# Reading an antibody interface with an iron-sulfur cluster assembly protein

A surface that mixes oily side chains, charges and exposed backbone poses a chemical problem: a binder must cover the greasy parts without burying polar groups that have no partner. Here that surface belongs to an iron-sulfur cluster assembly accessory protein from an Archaeoglobi archaeon, and the binder is an antibody Fv.

Target: MVSISEEAIEEIKNVMEAEGLENSYLRIYISGVNCSGVQFGLALDDEVREGDVKTEIGGINVVYEEILEDYLKDIEISVIDTEFGKRFLIKTSSPDFCGSCGGC

Starting binder: VH: EVQLVESGGGLVQPGGSLRLSCAASGYTLLFYILNWVRQAPGKGLEWVGRIQPLIGDIQYSGKFKGRFTISADTSKNTAYLQMNSLRAEDTAVYYCARQVGVGYLHLEVWGQGTLVTVSS VL: DIQMTQSPSSLSASVGDRVTITCRSSQSLILPKDLNFLEWYQQKPGKAPKLLIYKGSYRESGVPSRFSGSGSGTDFTLTISSLQPEDFATYYCFQTMSIEGTFGQGTKVEIK

Structure prediction before any mutation:
Amino acid sequence: MVSISEEAIEEIKNVMEAEGLENSYLRIYISGVNCSGVQFGLALDDEVREGDVKTEIGGINVVYEEILEDYLKDIEISVIDTEFGKRFLIKTSSPDFCGSCGGC
Amino acid sequence: EVQLVESGGGLVQPGGSLRLSCAASGYTLLFYILNWVRQAPGKGLEWVGRIQPLIGDIQYSGKFKGRFTISADTSKNTAYLQMNSLRAEDTAVYYCARQVGVGYLHLEVWGQGTLVTVSS
Amino acid sequence: DIQMTQSPSSLSASVGDRVTITCRSSQSLILPKDLNFLEWYQQKPGKAPKLLIYKGSYRESGVPSRFSGSGSGTDFTLTISSLQPEDFATYYCFQTMSIEGTFGQGTKVEIK
């Protein structure tokens, strides 16, 4: 199950409002696979696509491909402050795909 | 219309530095993945790296790690490729290309490329 | 990293011919439920590349139906069922499974 921290919800809404994208979708996707397993990213998307699951978390429309469901089981989206502004983090404790890097 | 325009290419001596720009129009850079891809004269395509500004995700080909830095200034809707310690083998046309958020939807929008020539 | 090897490096064919280009990866590009992290690109001389195929077999919008992708895991094929004069180009496979994407070396298609 995907969770989004209260601070991250507020920041996503602030970004959407600033860009006039309040009705956009937060898309969770696979950015790659490494030694630590499947890696995820976030984007804003203006449509629900074939094969997507759509849900709502804290007033945020969230979409992801159905095939990702088992990988997203324990995803937590949060935000941190950096010297360059706020940055979103994606943490997972879901089962990982073991890569070829020699460690699992 | 969505467009990407690279600039900042030119002639530079070995060991020099150069910063390339990729100016985006018709969409907001913040929400999409931007890739840098290069092509040496008469050679194939080579992925350099990418940035997703929304989450601060920046990834590089290991071939260029430590010499090249990707950044974005979302207030200017522009991405950058800083290239340091340039070598003759870095001579190439450098493209920027947009990727919609699912990673494999496509590098649909490409710039025209900017030529970097590294010669003594 | 994942190495991508294309075959052949070049070919010459006539309009109307069926053309087949292969791409082999050093590691599997598939996740469960047939998710393949393989794309095909076309590049005409002096132009930026253009996406043809993603997920190994899905045709990008606006790409003619004569282009098709097949294969899974480590072995992938791009097929042009009836070569047209505008298909003179170099074709690249590209893997997106690892965080470091890699292109194949390219296949130049020349039309007689």

All structures and effects come from computer prediction, and none has been confirmed by experiment. Numbering runs sequentially along each chain. Each mutant is compared with the parent, the best design up to that point.

## Heavy-chain Gln52→Leu, light-chain Arg59→Leu

What happens when polar CDR-H2 and CDR-L2 residues turn oily?

Result: Predicted binding is about unchanged. Leu52 gives up glutamine's hydrogen bond to the backbone of target Leu42, so that bond appears dispensable. Light-chain position 59 makes no lasting contact either way.

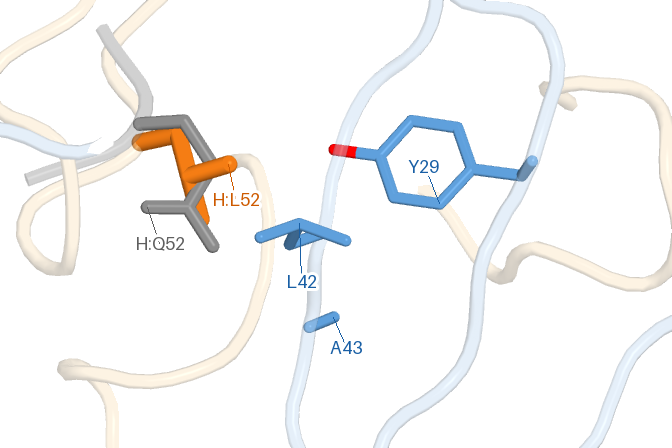
Heavy-chain Gln52→Leu near target Tyr29, Leu42 and Ala43, with the old side chain gray, the new orange and the target blue. Here and below, any dashes link polar atoms that lie close in one sampled model; the text counts only contacts that most of the models share.

## Heavy-chain Ile55→Leu and Tyr104→Phe

Do conservative swaps in CDR-H2 and CDR-H3 register?

Result: The pair is expected to be neutral. Leu55 covers target Leu42 and Phe88 as isoleucine does. Phe104 rests on target Ile30, where tyrosine only grazes Glu65, without evident benefit.

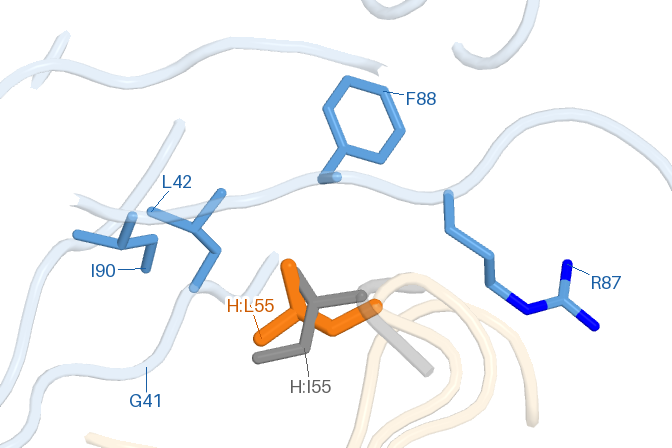
Heavy-chain Ile55→Leu beside target Leu42, Phe88 and Ile90.

## Heavy-chain Gln52→Arg and Gly101→Gln

How do longer polar side chains fare in CDR-H2 and CDR-H3?

Result: This is a predicted loss. Arg52 hydrogen-bonds to target Ser31 instead of the Leu42 backbone, and Gln101 presses on Tyr29, which glycine only brushes. Crowding is possible, but the contacts give no clear cause.

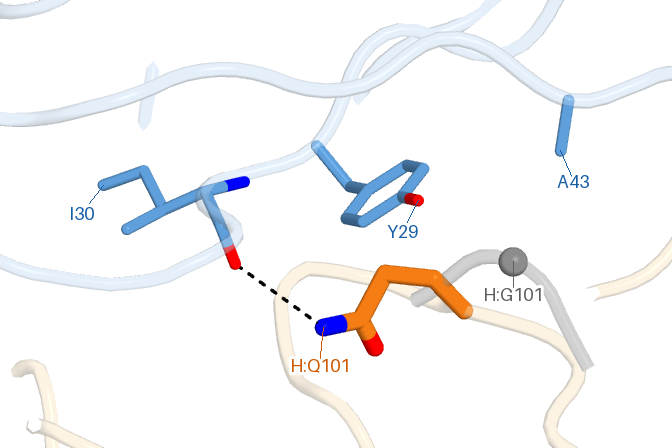
Heavy-chain Gly101→Gln beside target Tyr29, Ile30 and Ala43.

## Heavy-chain Thr28→Leu and Val102→Gly

What comes of enlarging a CDR-H1 side chain while removing one from CDR-H3?

Result: Little change is predicted. Leu28 lies against target Glu19 and Leu21, reaching further than threonine, while Gly102 gives up valine's packing on Arg27. The effects may be small or may cancel.

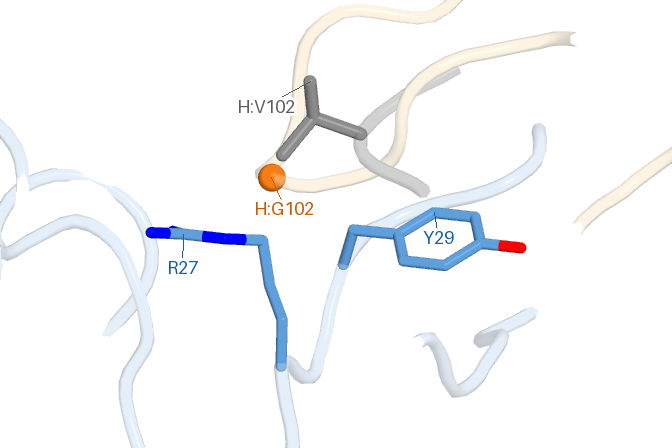
Heavy-chain Val102→Gly near target Arg27 and Tyr29.

## Heavy-chain Thr28→Ala, light-chain Ile99→Thr

Does trimming CDR-H1 and CDR-L3 matter?

Result: The mutant is expected to bind much like the parent. Ala28 settles against target Glu19, and Thr99 keeps isoleucine's contact with target Asn34 but loses Gly32.

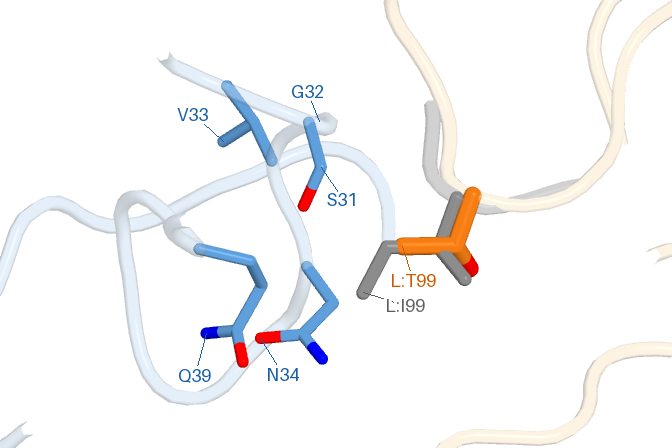
Light-chain Ile99→Thr beside target Gly32, Val33 and Asn34.

## Heavy-chain Ile55→Leu, Val102→Glu and Tyr104→Ser

What does an acid in CDR-H3 do alongside these other mutations?

Result: No real shift is predicted. Glu102 trades packing on target Arg27 for a salt bridge with Arg49, perhaps only repaying the cost of shedding water. Leu55 extends to target Ile90, while Ser104, like tyrosine, makes only glancing contact.

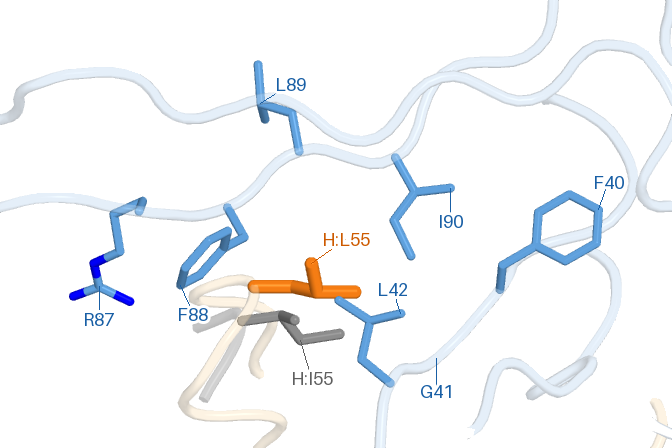
Heavy-chain Ile55→Leu among target Leu42, Phe88 and Ile90.

## Heavy-chain Leu54→Ala and Val102→Ser

How does the interface respond to smaller residues in CDR-H2 and CDR-H3?

Result: Predicted binding holds level. Ala54 exchanges leucine's packing on target Leu42, Ala43 and Phe88 for a backbone hydrogen bond with Phe88. Heavy-chain Phe31 picks up Leu42 and Phe88, possibly compensating. Ser102 only skims target Arg27.

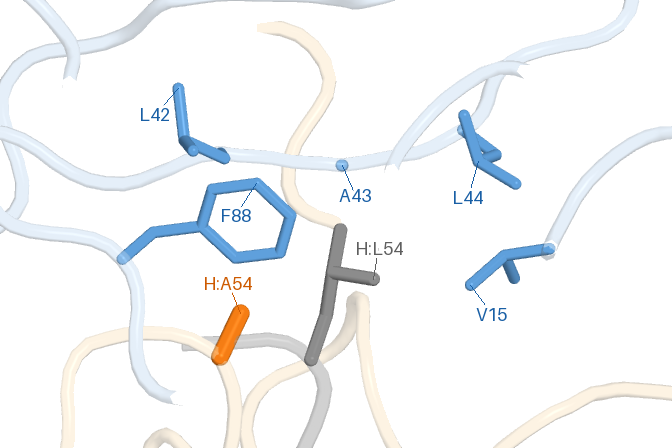
Heavy-chain Leu54→Ala near target Leu42, Ala43 and Phe88.

## Heavy-chain Thr28→Leu, light-chain Met97→Tyr

What follows when a CDR-H1 leucine accompanies a CDR-L3 aromatic ring?

Result: The mutant is predicted to bind more tightly and becomes the parent. Leu28 lies against target Glu19. Tyr97 keeps methionine's backbone hydrogen bond and packing with target Val33, though not its Phe97 contact. Light-chain Leu31 also reaches Val33, and heavy-chain Leu105 meets target Tyr29 and Ser31. Leu28 appeared earlier in a neutral pair, which hints at tyrosine's contribution without isolating it.

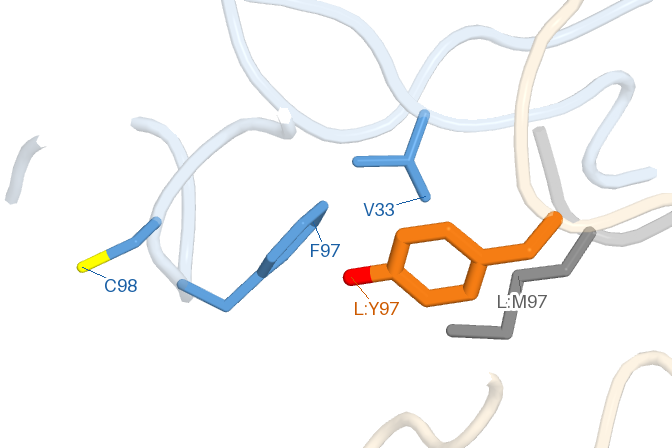
Light-chain Met97→Tyr beside target Val33, Phe97 and Cys98.

## Heavy-chain Leu54→Ala and Val102→Gly

What does shrinking these positions do in the new parent?

Result: It is expected to make little difference. Ala54 again replaces packing with a backbone bond to target Phe88. Gly102 abandons target Arg27 and Arg49, suggesting that valine contributes little.

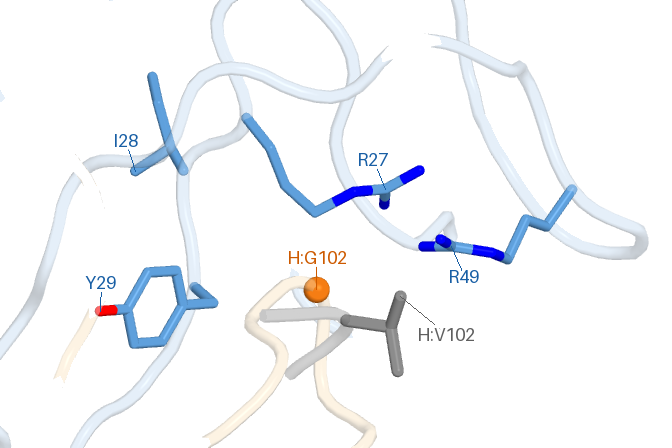
Heavy-chain Val102→Gly near target Arg27, Tyr29 and Arg49.

## Light-chain Lys33→Pro and Gly56→Ala

What is the effect of stiffer residues in CDR-L1 and CDR-L2?

Result: Predicted affinity stays about the same, and the parent is kept. Pro33 swaps lysine's salt bridge with target Asp70 for packing on Ile67, apparently an even trade. Light-chain position 56 has no stable contact before or after.

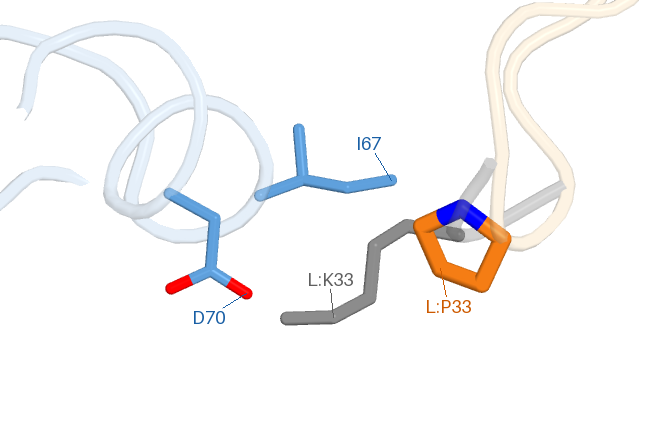
Light-chain Lys33→Pro beside target Ile67 and Asp70.

## Heavy-chain Leu54→Ala, Gly103→Ser and Tyr104→Gly

What if CDR-H3 gains a serine and loses a ring while CDR-H2 is trimmed?

Result: This is a predicted gain, and all three mutations carry forward. Where glycine makes only light contact, Ser103 hydrogen-bonds to target Glu65 and the backbone of Ile30. Ala54 bonds to the target Phe88 backbone, and position 104 still just brushes Ile30. Serine's small hydroxyl plausibly satisfies these polar groups, though the neighboring glycine may help position it.

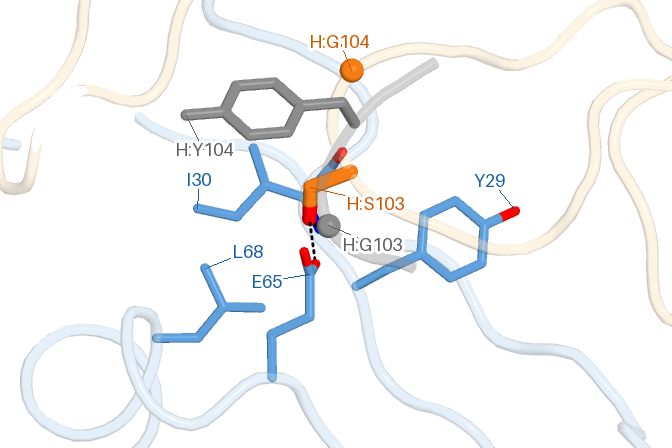
Heavy-chain Gly103→Ser and Tyr104→Gly near target Tyr29, Ile30, Glu65 and Leu68.

## Heavy-chain Ile55→Pro, light-chain Phe37→Arg

How do a CDR-H2 proline and a CDR-L1 charge suit these hydrophobic positions?

Result: The mutant is expected to be a much weaker binder. Pro55 makes a backbone hydrogen bond to target Arg87 but loses isoleucine's packing on Phe88 and Ile90. Arg37 touches target Ile30, as phenylalanine does, and bonds to its backbone, while heavy-chain Ser103 loses that bond. Heavy-chain Ala54 loses its bond too. Uncovered hydrophobic surface and a partly buried charge could both contribute.

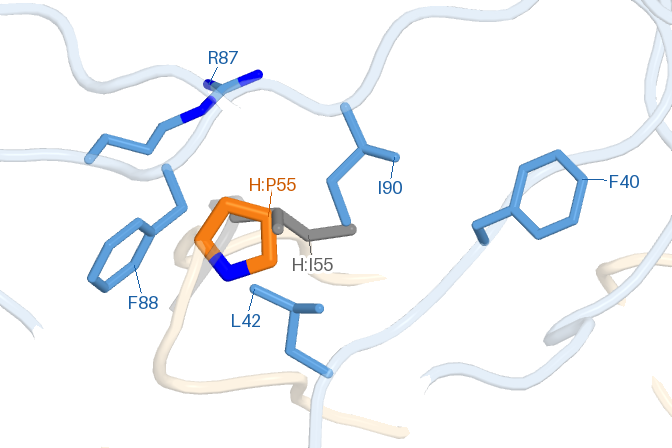
Heavy-chain Ile55→Pro near target Arg87, Phe88 and Ile90.

## Heavy-chain Gly101→Ile, light-chain Tyr97→Ile

What does isoleucine do in CDR-H3 and CDR-L3?

Result: The pair is expected to hurt. Ile101 lies on target Arg27 and Tyr29, replacing glycine's backbone bond to Arg27, and heavy-chain Ser103 loses target Ile30. Ile97 preserves tyrosine's contacts with target Val33, so bulk at heavy-chain 101 is the likelier cause.

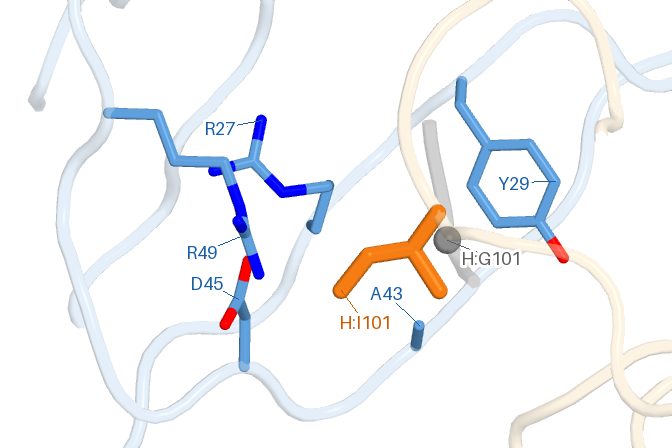
Heavy-chain Gly101→Ile beside target Arg27 and Tyr29.

## Heavy-chain Ile55→Asn, Ser103→Ala and Leu105→Ser

What happens when polarity is redistributed across CDR-H2 and CDR-H3?

Result: The mutant is predicted to bind more weakly. Asn55 no longer covers target Phe88 and Ile90. Ala103 keeps its backbone bond to target Glu65 but loses the hydroxyl's bonds to Glu65 and Ile30. Either change could explain the loss, while position 105 only skims target Ser31 in both forms.

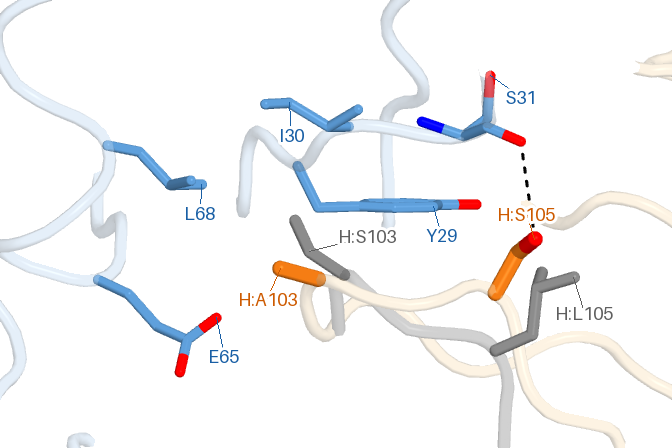
Heavy-chain Ser103→Ala and Leu105→Ser near target Ile30, Ser31 and Glu65.

## Heavy-chain Ile55→Leu and Asp57→Ile

How does a more hydrophobic CDR-H2 fare?

Result: These mutations are expected to help, and the mutant becomes the parent. Leu55 adds target Leu42 to the Phe88 and Ile90 contacts. Ile57 rests on target Gln39, where aspartate has no steady partner, and heavy-chain Arg50, Gln52 and Gln59 now hydrogen-bond to Gln39. Since earlier Leu55 mutants were neutral, Ile57 may be organizing this network, although it is never tested alone.

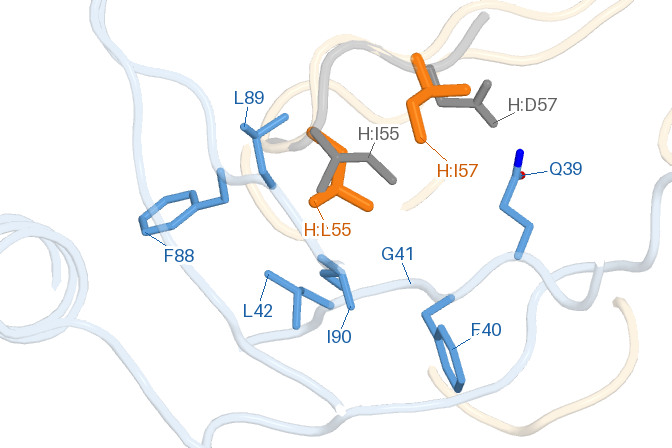
Heavy-chain Ile55→Leu and Asp57→Ile beside target Gln39, Leu42, Phe88 and Ile90.

## Heavy-chain Leu30→Pro, light-chain Tyr97→Thr

What do more compact residues do in CDR-H1 and CDR-L3?

Result: A loss is predicted. Pro30 gives up leucine's contact with target Val15, and Thr97 retains the backbone bond to target Val33 without the packing. Heavy-chain Arg50 and Gln52 also release target Gln39, suggesting that the disturbance spreads.

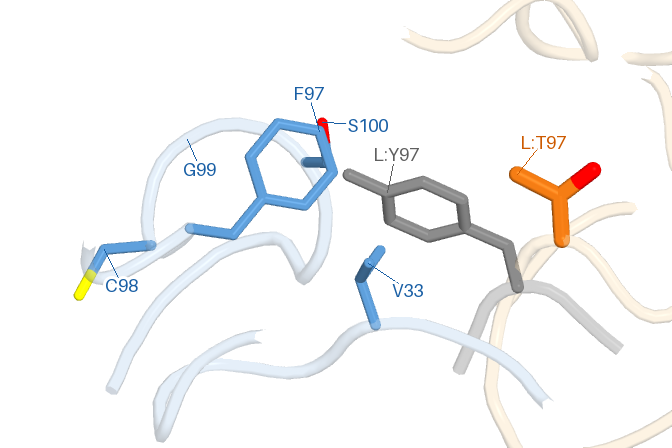
Light-chain Tyr97→Thr near target Val33, Phe97 and Cys98.

## Heavy-chain Phe31→Gln and Tyr32→Arg

How do polar side chains compare with the aromatic rings of CDR-H1?

Result: The mutant is expected to be a weaker binder, and its pose shifts. Gln31 leaves phenylalanine's patch of target Val15, Leu42, Ala43, Leu44 and Phe88 for Leu21 and Asp46. Arg32 trades tyrosine's packing and bond to the Leu44 backbone for salt bridges with target Asp45, Asp46 and Glu47, near the like-charged Arg49. These ion pairs apparently cannot replace the aromatic packing.

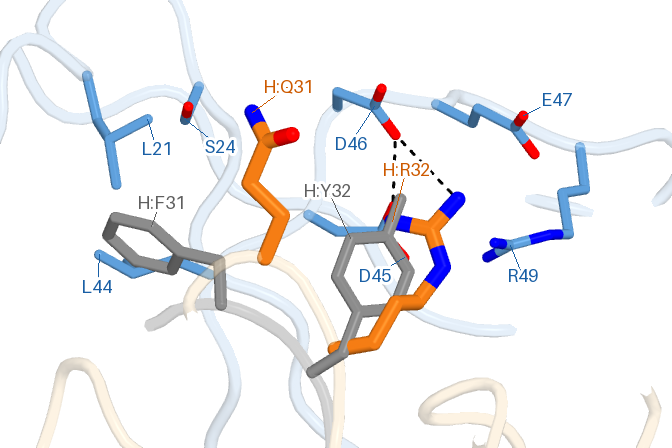
Heavy-chain Phe31→Gln and Tyr32→Arg near target Leu21, Leu44, Asp45, Asp46, Glu47 and Arg49, with the old binder laid onto the new pose.

## Heavy-chain Leu55→Ala and Ile57→Arg, light-chain Phe37→Leu

What follows from shortening two hydrophobic side chains and making another charged?

Result: This is a large predicted loss. Ala55 gives up packing on target Leu42, Phe88 and Ile90, and Leu37 falls short of target Ile30. Arg57 leaves target Gln39, and the surrounding hydrogen bonds disappear. The blame cannot be divided among the mutations.

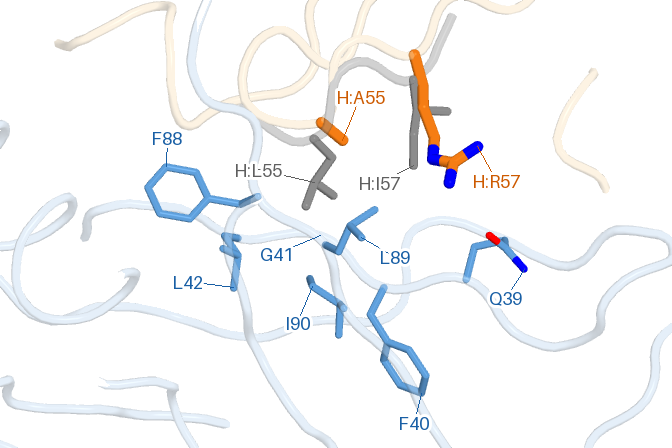
Heavy-chain Leu55→Ala and Ile57→Arg near target Gln39, Leu42, Phe88 and Ile90.

## What this target wants

The best design carries heavy-chain Thr28→Leu, Leu54→Ala, Ile55→Leu, Asp57→Ile, Gly103→Ser and Tyr104→Gly, plus light-chain Met97→Tyr. It is predicted to bind far more tightly than the starting antibody.

Final binder: VH: EVQLVESGGGLVQPGGSLRLSCAASGYLLLFYILNWVRQAPGKGLEWVGRIQPALGIIQYSGKFKGRFTISADTSKNTAYLQMNSLRAEDTAVYYCARQVGVSGLHLEVWGQGTLVTVSS VL: DIQMTQSPSSLSASVGDRVTITCRSSQSLILPKDLNFLEWYQQKPGKAPKLLIYKGSYRESGVPSRFSGSGSGTDFTLTISSLQPEDFATYYCFQTYSIEGTFGQGTKVEIK

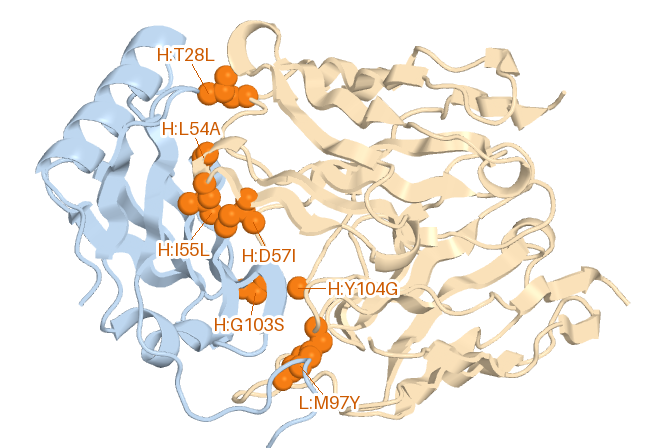
The final complex, with the target pale blue, the binder pale orange and side chains that differ from the start as orange spheres.

The predictions favor hydrophobic cover for the target's strands: aromatic rings at heavy-chain 31 and 32 over Leu42 to Leu44, leucine or isoleucine at heavy-chain 55 against Phe88 and Ile90, and light-chain Phe37 on Ile30. Light-chain Tyr97 holds target Val33, while heavy-chain Leu28 and Leu30 meet the helix bearing Val15 and Glu19.

They also favor well-placed polar groups: heavy-chain Ser103 between target Glu65 and the Ile30 backbone, and heavy-chain Arg50, Gln52 and Gln59 around target Gln39, with Ile57 alongside. Heavy-chain 102 and 104 tolerate varied residues, and 54 can be small.

Although every mutant combines changes, the pattern argues against bulk at heavy-chain 101, proline or small or polar residues at heavy-chain 55, replacing light-chain Phe37, and trading aromatic packing for salt bridges.